The starting design is a nanobody that sits against a largely loop-built surface of its target, a LytTR family DNA-binding domain-containing protein from Telluribacter. Every structure and binding effect described here is predicted by computation, not measured.

Target sequence: MHLYPSVSTPKVPSVHVGAHTHVNPNTIVRMVALRNYTQLFFTDRKSFIVSRTLKYLEETLQPYGNFVRINRHESVNELYVKKCLKSGVVILRDESRIVPSRRRAKKTFEYFNGVQRLY

Starting nanobody: QVQLQESGGGLVQPGGSLRLSCIASGRTFSILSMGWFRQVPGKERTFVSGIKWRTGKTYYVNSVKGRFTISRDRAKNTVYLQMNSLKPEDTAVYYCAALLRIEPDYYWGQGTQVTVSS

Modelled complex:
């Protein structure tokens, strides 16, 4: 059972993500690259695919939300992260498991566990 | 609950400068990011600038790059927007926004009017 907070009346302007569709970025749970396409997963609507790269969507959406790249194919919205294991595996609120790329594992763990190393 | 208090708006001539401030109070322990949006009457609220709270990474809409600078003071839970070389098209109500880990919606301030007019 996926239990996400209900999306309230949009407080942020809708952002165009492709396929003539505008969405509230805070309703996006994660984005999954599929070659030249990206599948967007939402809190309360069916996922859909757009003909935009994951990189493009990350750049477009970063000003509006907190999206973190976990591996070559997946970015997650930090709002929906439940916890991150020492291995860097990210557990979402729906219990989905996202495995980090090898080079990102340590950085991913440090990011989600609140360790701030400011210079 | 988080409360956002904006200040620093006003009337300036084109080419002038203003500095907006926004202090967050209440349950601020999970701030993910803060930033500024602006709204012109009859239009939707649009993004101006944002800052990721932990990393300090900054973002700007193209129309303000090089003119506006966002910064933060984490100890004071305050975000600033330095606005230089202001243009009439920058005229809007500017809203402070905060995104917290524990709630998916933005928290908003009351807005502060910025008017750029000769």
């Amino acid at each position: 059972m996926h239990l996400y907070p209900s999306v309230s009346t949009p407080k942020v302007p809708s952002v165009h993500v492709g396929a003539h569709t505008h969405v509230n970025p805070n309703t996006i749970v994660r984005m999954v690259a599929l070659r030249n396409y990206t599948q967007l997963f939402f809190t309360d609507r069916k996922s859909f695919i757009v003909s935009r790269t994951l990189k493009y969507l990350e750049e477009t959406l970063q000003p509006y939300g907190n999206f973190v790249r976990i591996n070559r194919h997946e970015s997650v919205n930090e709002l929906y992260v439940k916890k991150c294991l020492k291995s860097g595996v990210v557990i979402l609120r729906d219990e989905s498991r996202i495995v980090p790329s090898r080079r990102r594992a340590k950085k991913t763990f440090e990011y989600f566990n609140g360790v701030q190393r400011l210079y | 609950q988080v409360q956002l208090q904006e200040s620093g708006g006003g009337l300036v001539q084109p080419g002038g400068s203003l500095r907006l401030s926004c202090i967050a109070s209440g349950r601020t322990f999970s701030i993910l990011s803060m930033g500024w949006f602006r709204q012109v009457p009859g239009k939707e609220r649009t993004f101006v600038s944002g800052i990721k709270w932990r990393t300090g990474k900054t973002y700007y809409v193209n129309s303000v790059k090089g003119r506006f600078t966002i910064s933060r003071d984490r100890a004071k839970n305050t975000v600033y927007l330095q606005m230089n070389s202001l243009k009439p098209e920058d005229t809007a109500v500017y809203y402070c926004a905060a995104l917290l880990r524990i709630e998916p919606d933005y928290y908003w301030g009351q807005g502060t009017q910025v008017t750029v007019s000769s």

Numbering runs sequentially along each chain, with no antibody scheme. The nanobody's framework residues F37 and F47, with Y59 of CDR2, cover the patch around target P63 and Y64. Its L32 and L99 lean on target L79, while its R54 and R101 form salt bridges with target E78.

The first mutant combines K52Y in CDR2 with Y106N in CDR3, and predicted binding is reduced. Binder K52 hydrogen-bonds to the backbone of target Q62 and G65, and binder Y106 to that of target Y64. The mutant has no reliable placement, but a rigid tyrosine and a short asparagine may be unable to reach the same backbone atoms.

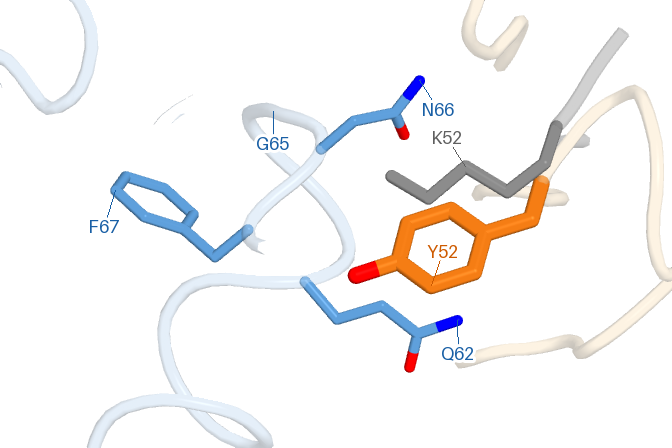
K52Y is shown with the old side chain in gray, the new one in orange, and target Q62, G65 and N66 in blue. Throughout, dashed lines are the polar contacts of just the one model drawn; some don't hold up in repeat predictions, and the text doesn't count them.

L32Y with Y59L ranks lower than the starting design. In CDR1, L32 nestles among target N66, E78 and L79, while binder Y59 lies against target Q62 and P63. The new contacts are uncertain; tyrosine could crowd the first site, and leucine could cover the second less well than a flat ring.

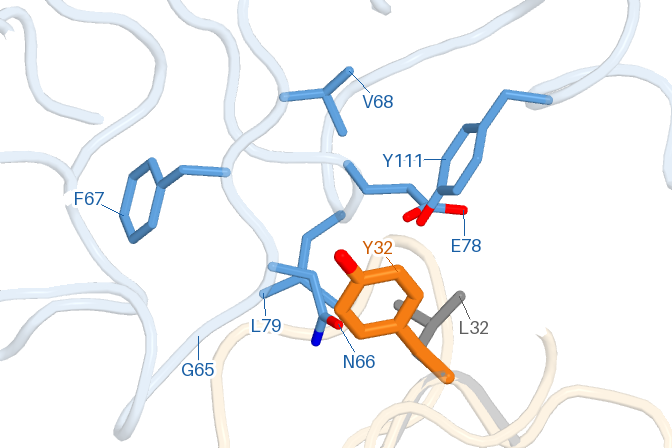
L32Y, overlaid on the earlier design's pose, is shown with target N66, E78 and L79.

Pairing L32F with P104A reduces predicted binding and leaves the pose unresolved. Phenylalanine again puts a ring where leucine fits beside target L79. Binder P104 hydrogen-bonds through its backbone to target N26, a bond that alanine could also make, though perhaps without holding CDR3 in shape as proline does.

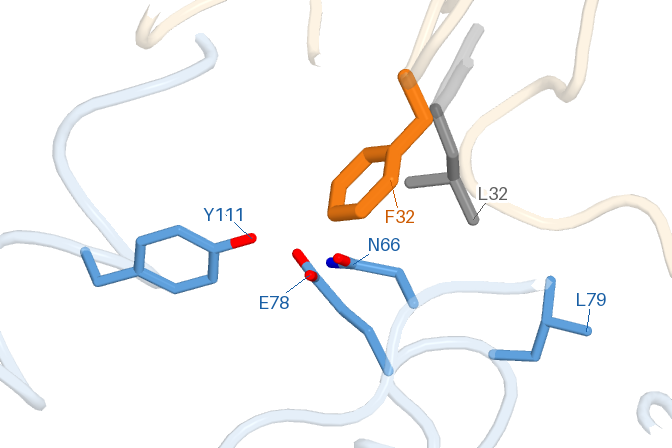
L32F appears beside target N66, E78, L79 and Y111.

With R54N and L99R, the nanobody ranks lower. Binder R54 pairs with target E78 and bonds to the backbone of target Y111, and asparagine has neither its charge nor its reach. L99R brings a charge to a hydrophobic contact with target L79. Either could be costly, and no dependable pose separates them.

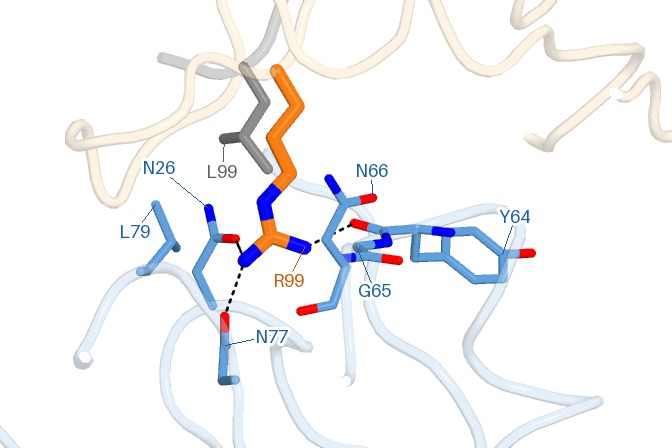
L99R is drawn with target N26, N66 and L79.

The mutant carrying L32I and P104Y has reduced predicted binding. Isoleucine branches closer to the backbone than leucine, which may spoil the fit against target N66, E78 and L79, while losing proline may loosen the backbone that bonds to target N26. Where the new side chains settle is unclear.

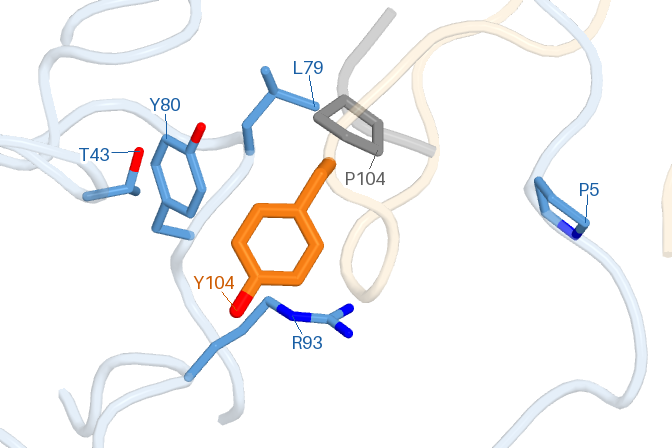
P104Y is shown with target L79, Y80 and R93.

T55V and Y106R together rank lower, with no trustworthy pose. Binder T55 only grazes target Y111, so suspicion falls more naturally on replacing binder Y106, which bonds to the backbone of target Y64. Arginine can donate hydrogen bonds too, but its flexible, charged side chain presents them differently.

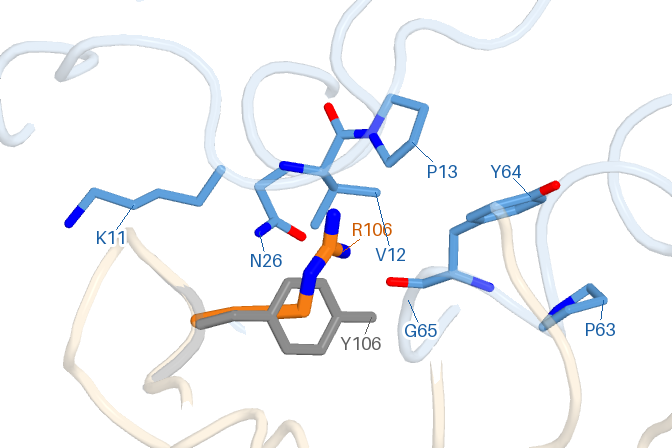
Y106R, superimposed on the earlier design's pose, appears with target V12, P63 and Y64.

When K52D is combined with T55A, predicted binding is greatly reduced. Lysine can donate hydrogen bonds to backbone carbonyls such as those of target Q62 and G65, whereas the shorter, negative aspartate cannot. That seems a likelier cause than trimming a marginal contact with target Y111, although the mutant cannot be placed with confidence.

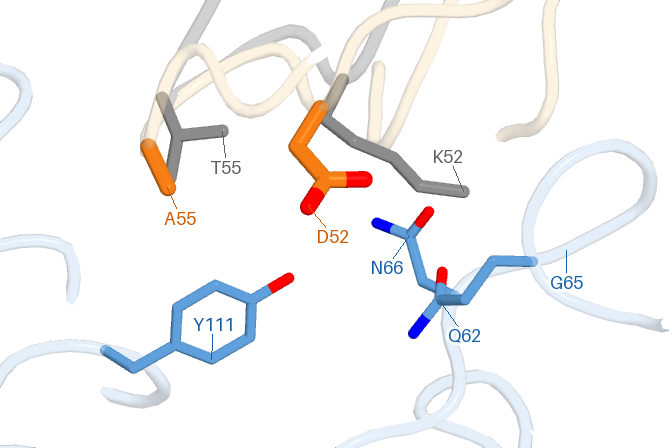
K52D and T55A are drawn with target Q62, G65, N66 and Y111.

S30G in CDR1 and I102G in CDR3 together improve predicted binding. Neither original residue holds a steady contact with the target, and G30 makes none either, but binder G102 forms a backbone-to-backbone hydrogen bond with target L79. Glycine's flexibility may let the loop approach more closely, though neither change is tested alone. Both are carried forward in the best design so far.

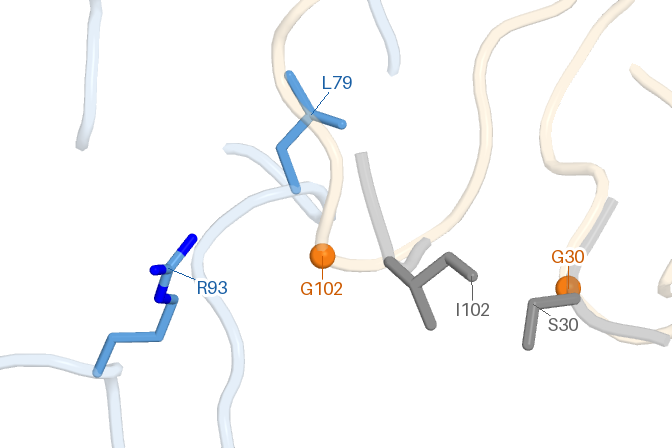
I102G and S30G are shown with target L79 and R93.

Adding S33L and E103S gives a mutant that ranks higher. Binder S33, which began with a hydrogen bond to target N66, by now only brushes it, and leucine instead rests on target G65. Glycine leaves its backbone exposed, plausibly making room for a larger nonpolar partner. Binder position 103 stays at the fringe of target L79.

Elsewhere, binder K52 gains hydrogen bonds to target Q62 and N66 and lies closer against Q62. Binder L32 loses touch with target N66, and the backbone bond from binder G102 disappears, suggesting that it is dispensable. This mutant becomes the best design so far.

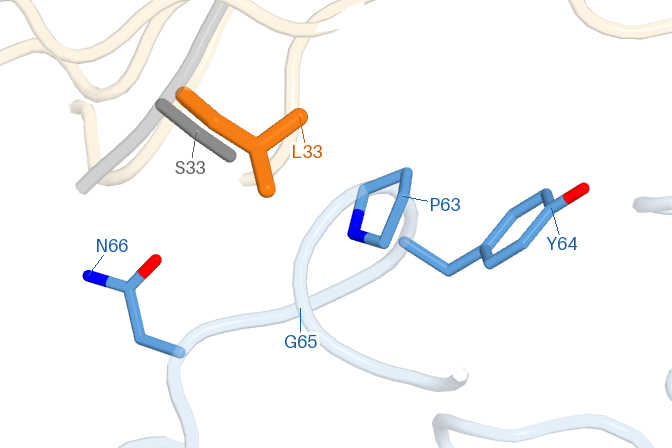
S33L appears alongside target P63, Y64, G65 and N66.

L33I with L99I ranks far lower than the best design so far. Binder L33 meets target G65, and binder L99 now touches both N26 and L79 of the target. The changes preserve size and hydrophobicity, yet no convincing pose emerges, which suggests that side-chain shape matters at one or both sites.

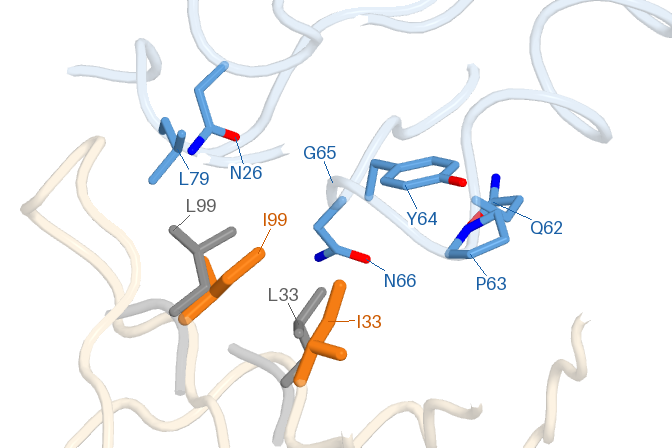
L33I and L99I are drawn with target N26, G65 and L79.

The changes R54G and L99A sharply reduce predicted binding. At this stage binder R54 lies along target Y111 and L118 and bonds to the Y111 backbone. Glycine removes that side chain, and alanine probably falls short of target N26 and L79. Lost contact surface is a reasonable explanation, though the resulting arrangement is uncertain.

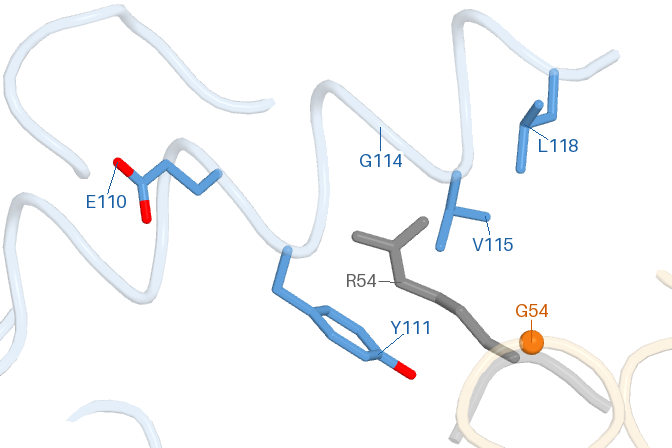
R54G is shown with target Y111, V115 and L118.

A mutant with S103A and Y106D ranks much lower and has no well-defined pose. Binder S103 hardly engages target L79, whereas binder Y106 contacts target V12 and bonds to the backbone of target Y64. Aspartate would put a short, charged group beside a nonpolar valine, making it the more likely culprit.

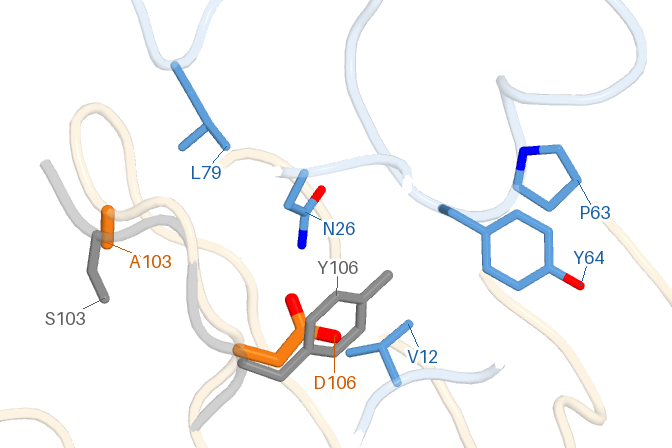
Y106D and S103A, laid over the earlier design's pose, appear with target V12, Y64 and L79.

For K52F with R54F, predicted binding is strongly reduced. Phenylalanine side chains cannot supply the hydrogen bonds to target Q62, G65, N66 and Y111, and the nanobody adopts a different pose. Its F52 now meets target P5, E78 and L79, and its F54 meets target K82 and R93. The original polar pair apparently helps set the orientation.

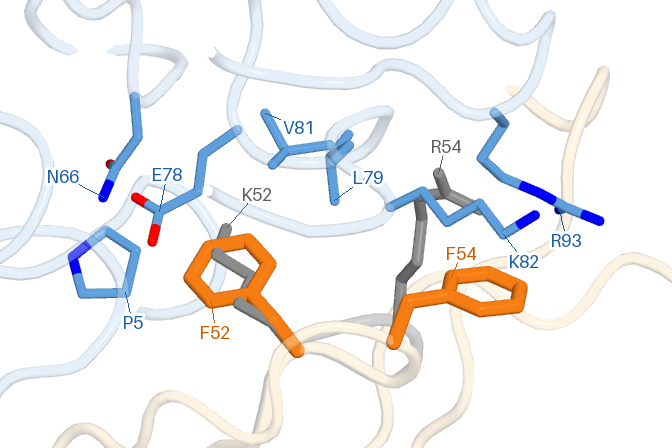
K52F and R54F, with the old binder laid onto the new pose, are shown with target P5, E78, L79, K82 and R93.

With G56D and R101Y, predicted binding is improved. Binder R101 offers a salt bridge to target E78. Tyrosine gives that up but fits against target E78, L79 and R93, and hydrogen-bonds to target R93 and the backbone of target V81. A ring tipped with a hydroxyl seems well suited to this partly polar, partly hydrophobic patch.

Binder position 56 has no steady contact before or after, so Y101 is the likelier contributor, though the pairing does not prove it. Binder K52 loses some close contact with target Q62. Both changes join the best design so far.

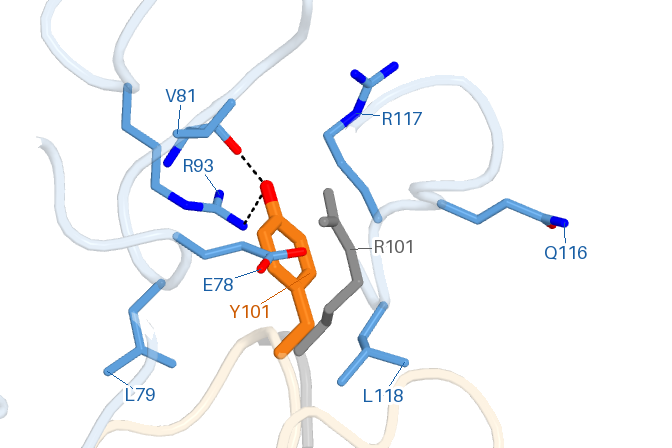
R101Y is drawn with target E78, L79, V81 and R93.

Combining L32R with Y59T makes the design rank far lower. Binder L32 touches target E78 and L79, and although arginine might pair with the glutamate, it may suit the neighbouring leucine poorly. Threonine also removes the ring covering target Q62 and P63. Without a settled pose, both explanations remain tentative.

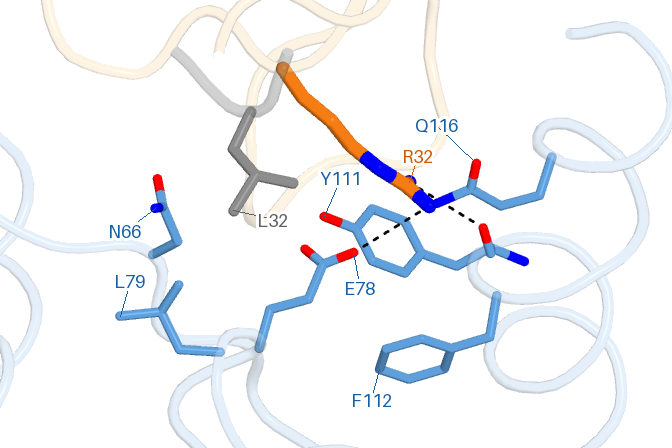
L32R appears with target N66, E78, L79 and Y111.

R27F together with Y101V greatly reduces predicted binding. Binder position 27 holds no steady contact in either form, while V101 keeps none of the tyrosine's contacts with target E78, L79, V81 and R93. The pose shifts, and binder K52 settles back against target Q62 without making up the loss. This supports an important role for Y101.

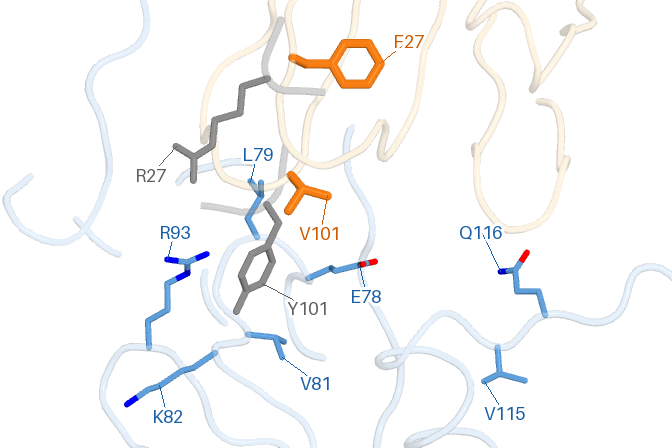
Y101V and R27F are shown with target E78, L79, V81 and R93.

The best design overall carries S30G, S33L, G56D, R101Y, I102G and E103S. It ranks far higher than the starting nanobody, and its interface is predicted with confidence.

Final sequence: QVQLQESGGGLVQPGGSLRLSCIASGRTFGILLMGWFRQVPGKERTFVSGIKWRTDKTYYVNSVKGRFTISRDRAKNTVYLQMNSLKPEDTAVYYCAALLYGSPDYYWGQGTQVTVSS

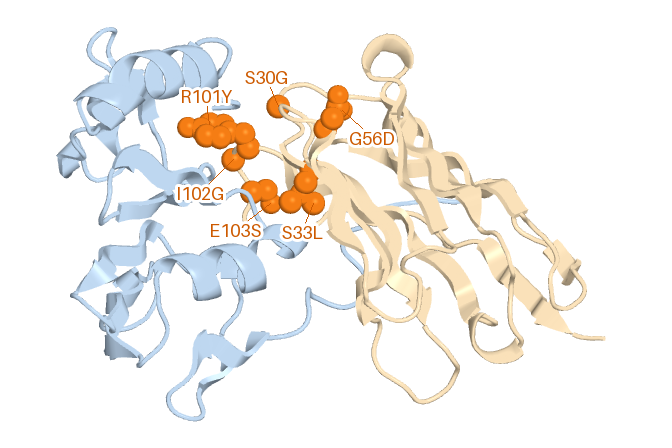
The whole final complex shows the target in pale blue and the binder in pale orange, with side chains that differ from the start as orange spheres.

For this target, the predictions favor aromatic cover over the Q62 to Y64 stretch, supplied by binder F37, F47, Y59 and Y106. They favor leucines at binder positions 32 and 99 against target L79, and at 33 against target G65. Binder position 101 does best with a tyrosine, which combines packing with hydrogen bonds to target V81 and R93. In CDR2, long, positive hydrogen-bond donors are preferred: K52 for the backbone of target Q62 and G65, and R54 for target E78 and the surface of target Y111 and V115. In CDR3, small residues are accepted at 102 and 103, next to the P104 that bonds to target N26.

Because the changes come in pairs, warnings about single positions are inferences. The predictions argue against shortening the interface leucines or giving them rings, charges or different branching, against replacing binder K52, R54 or P104, and against removing the tyrosines at binder positions 59, 101 and 106.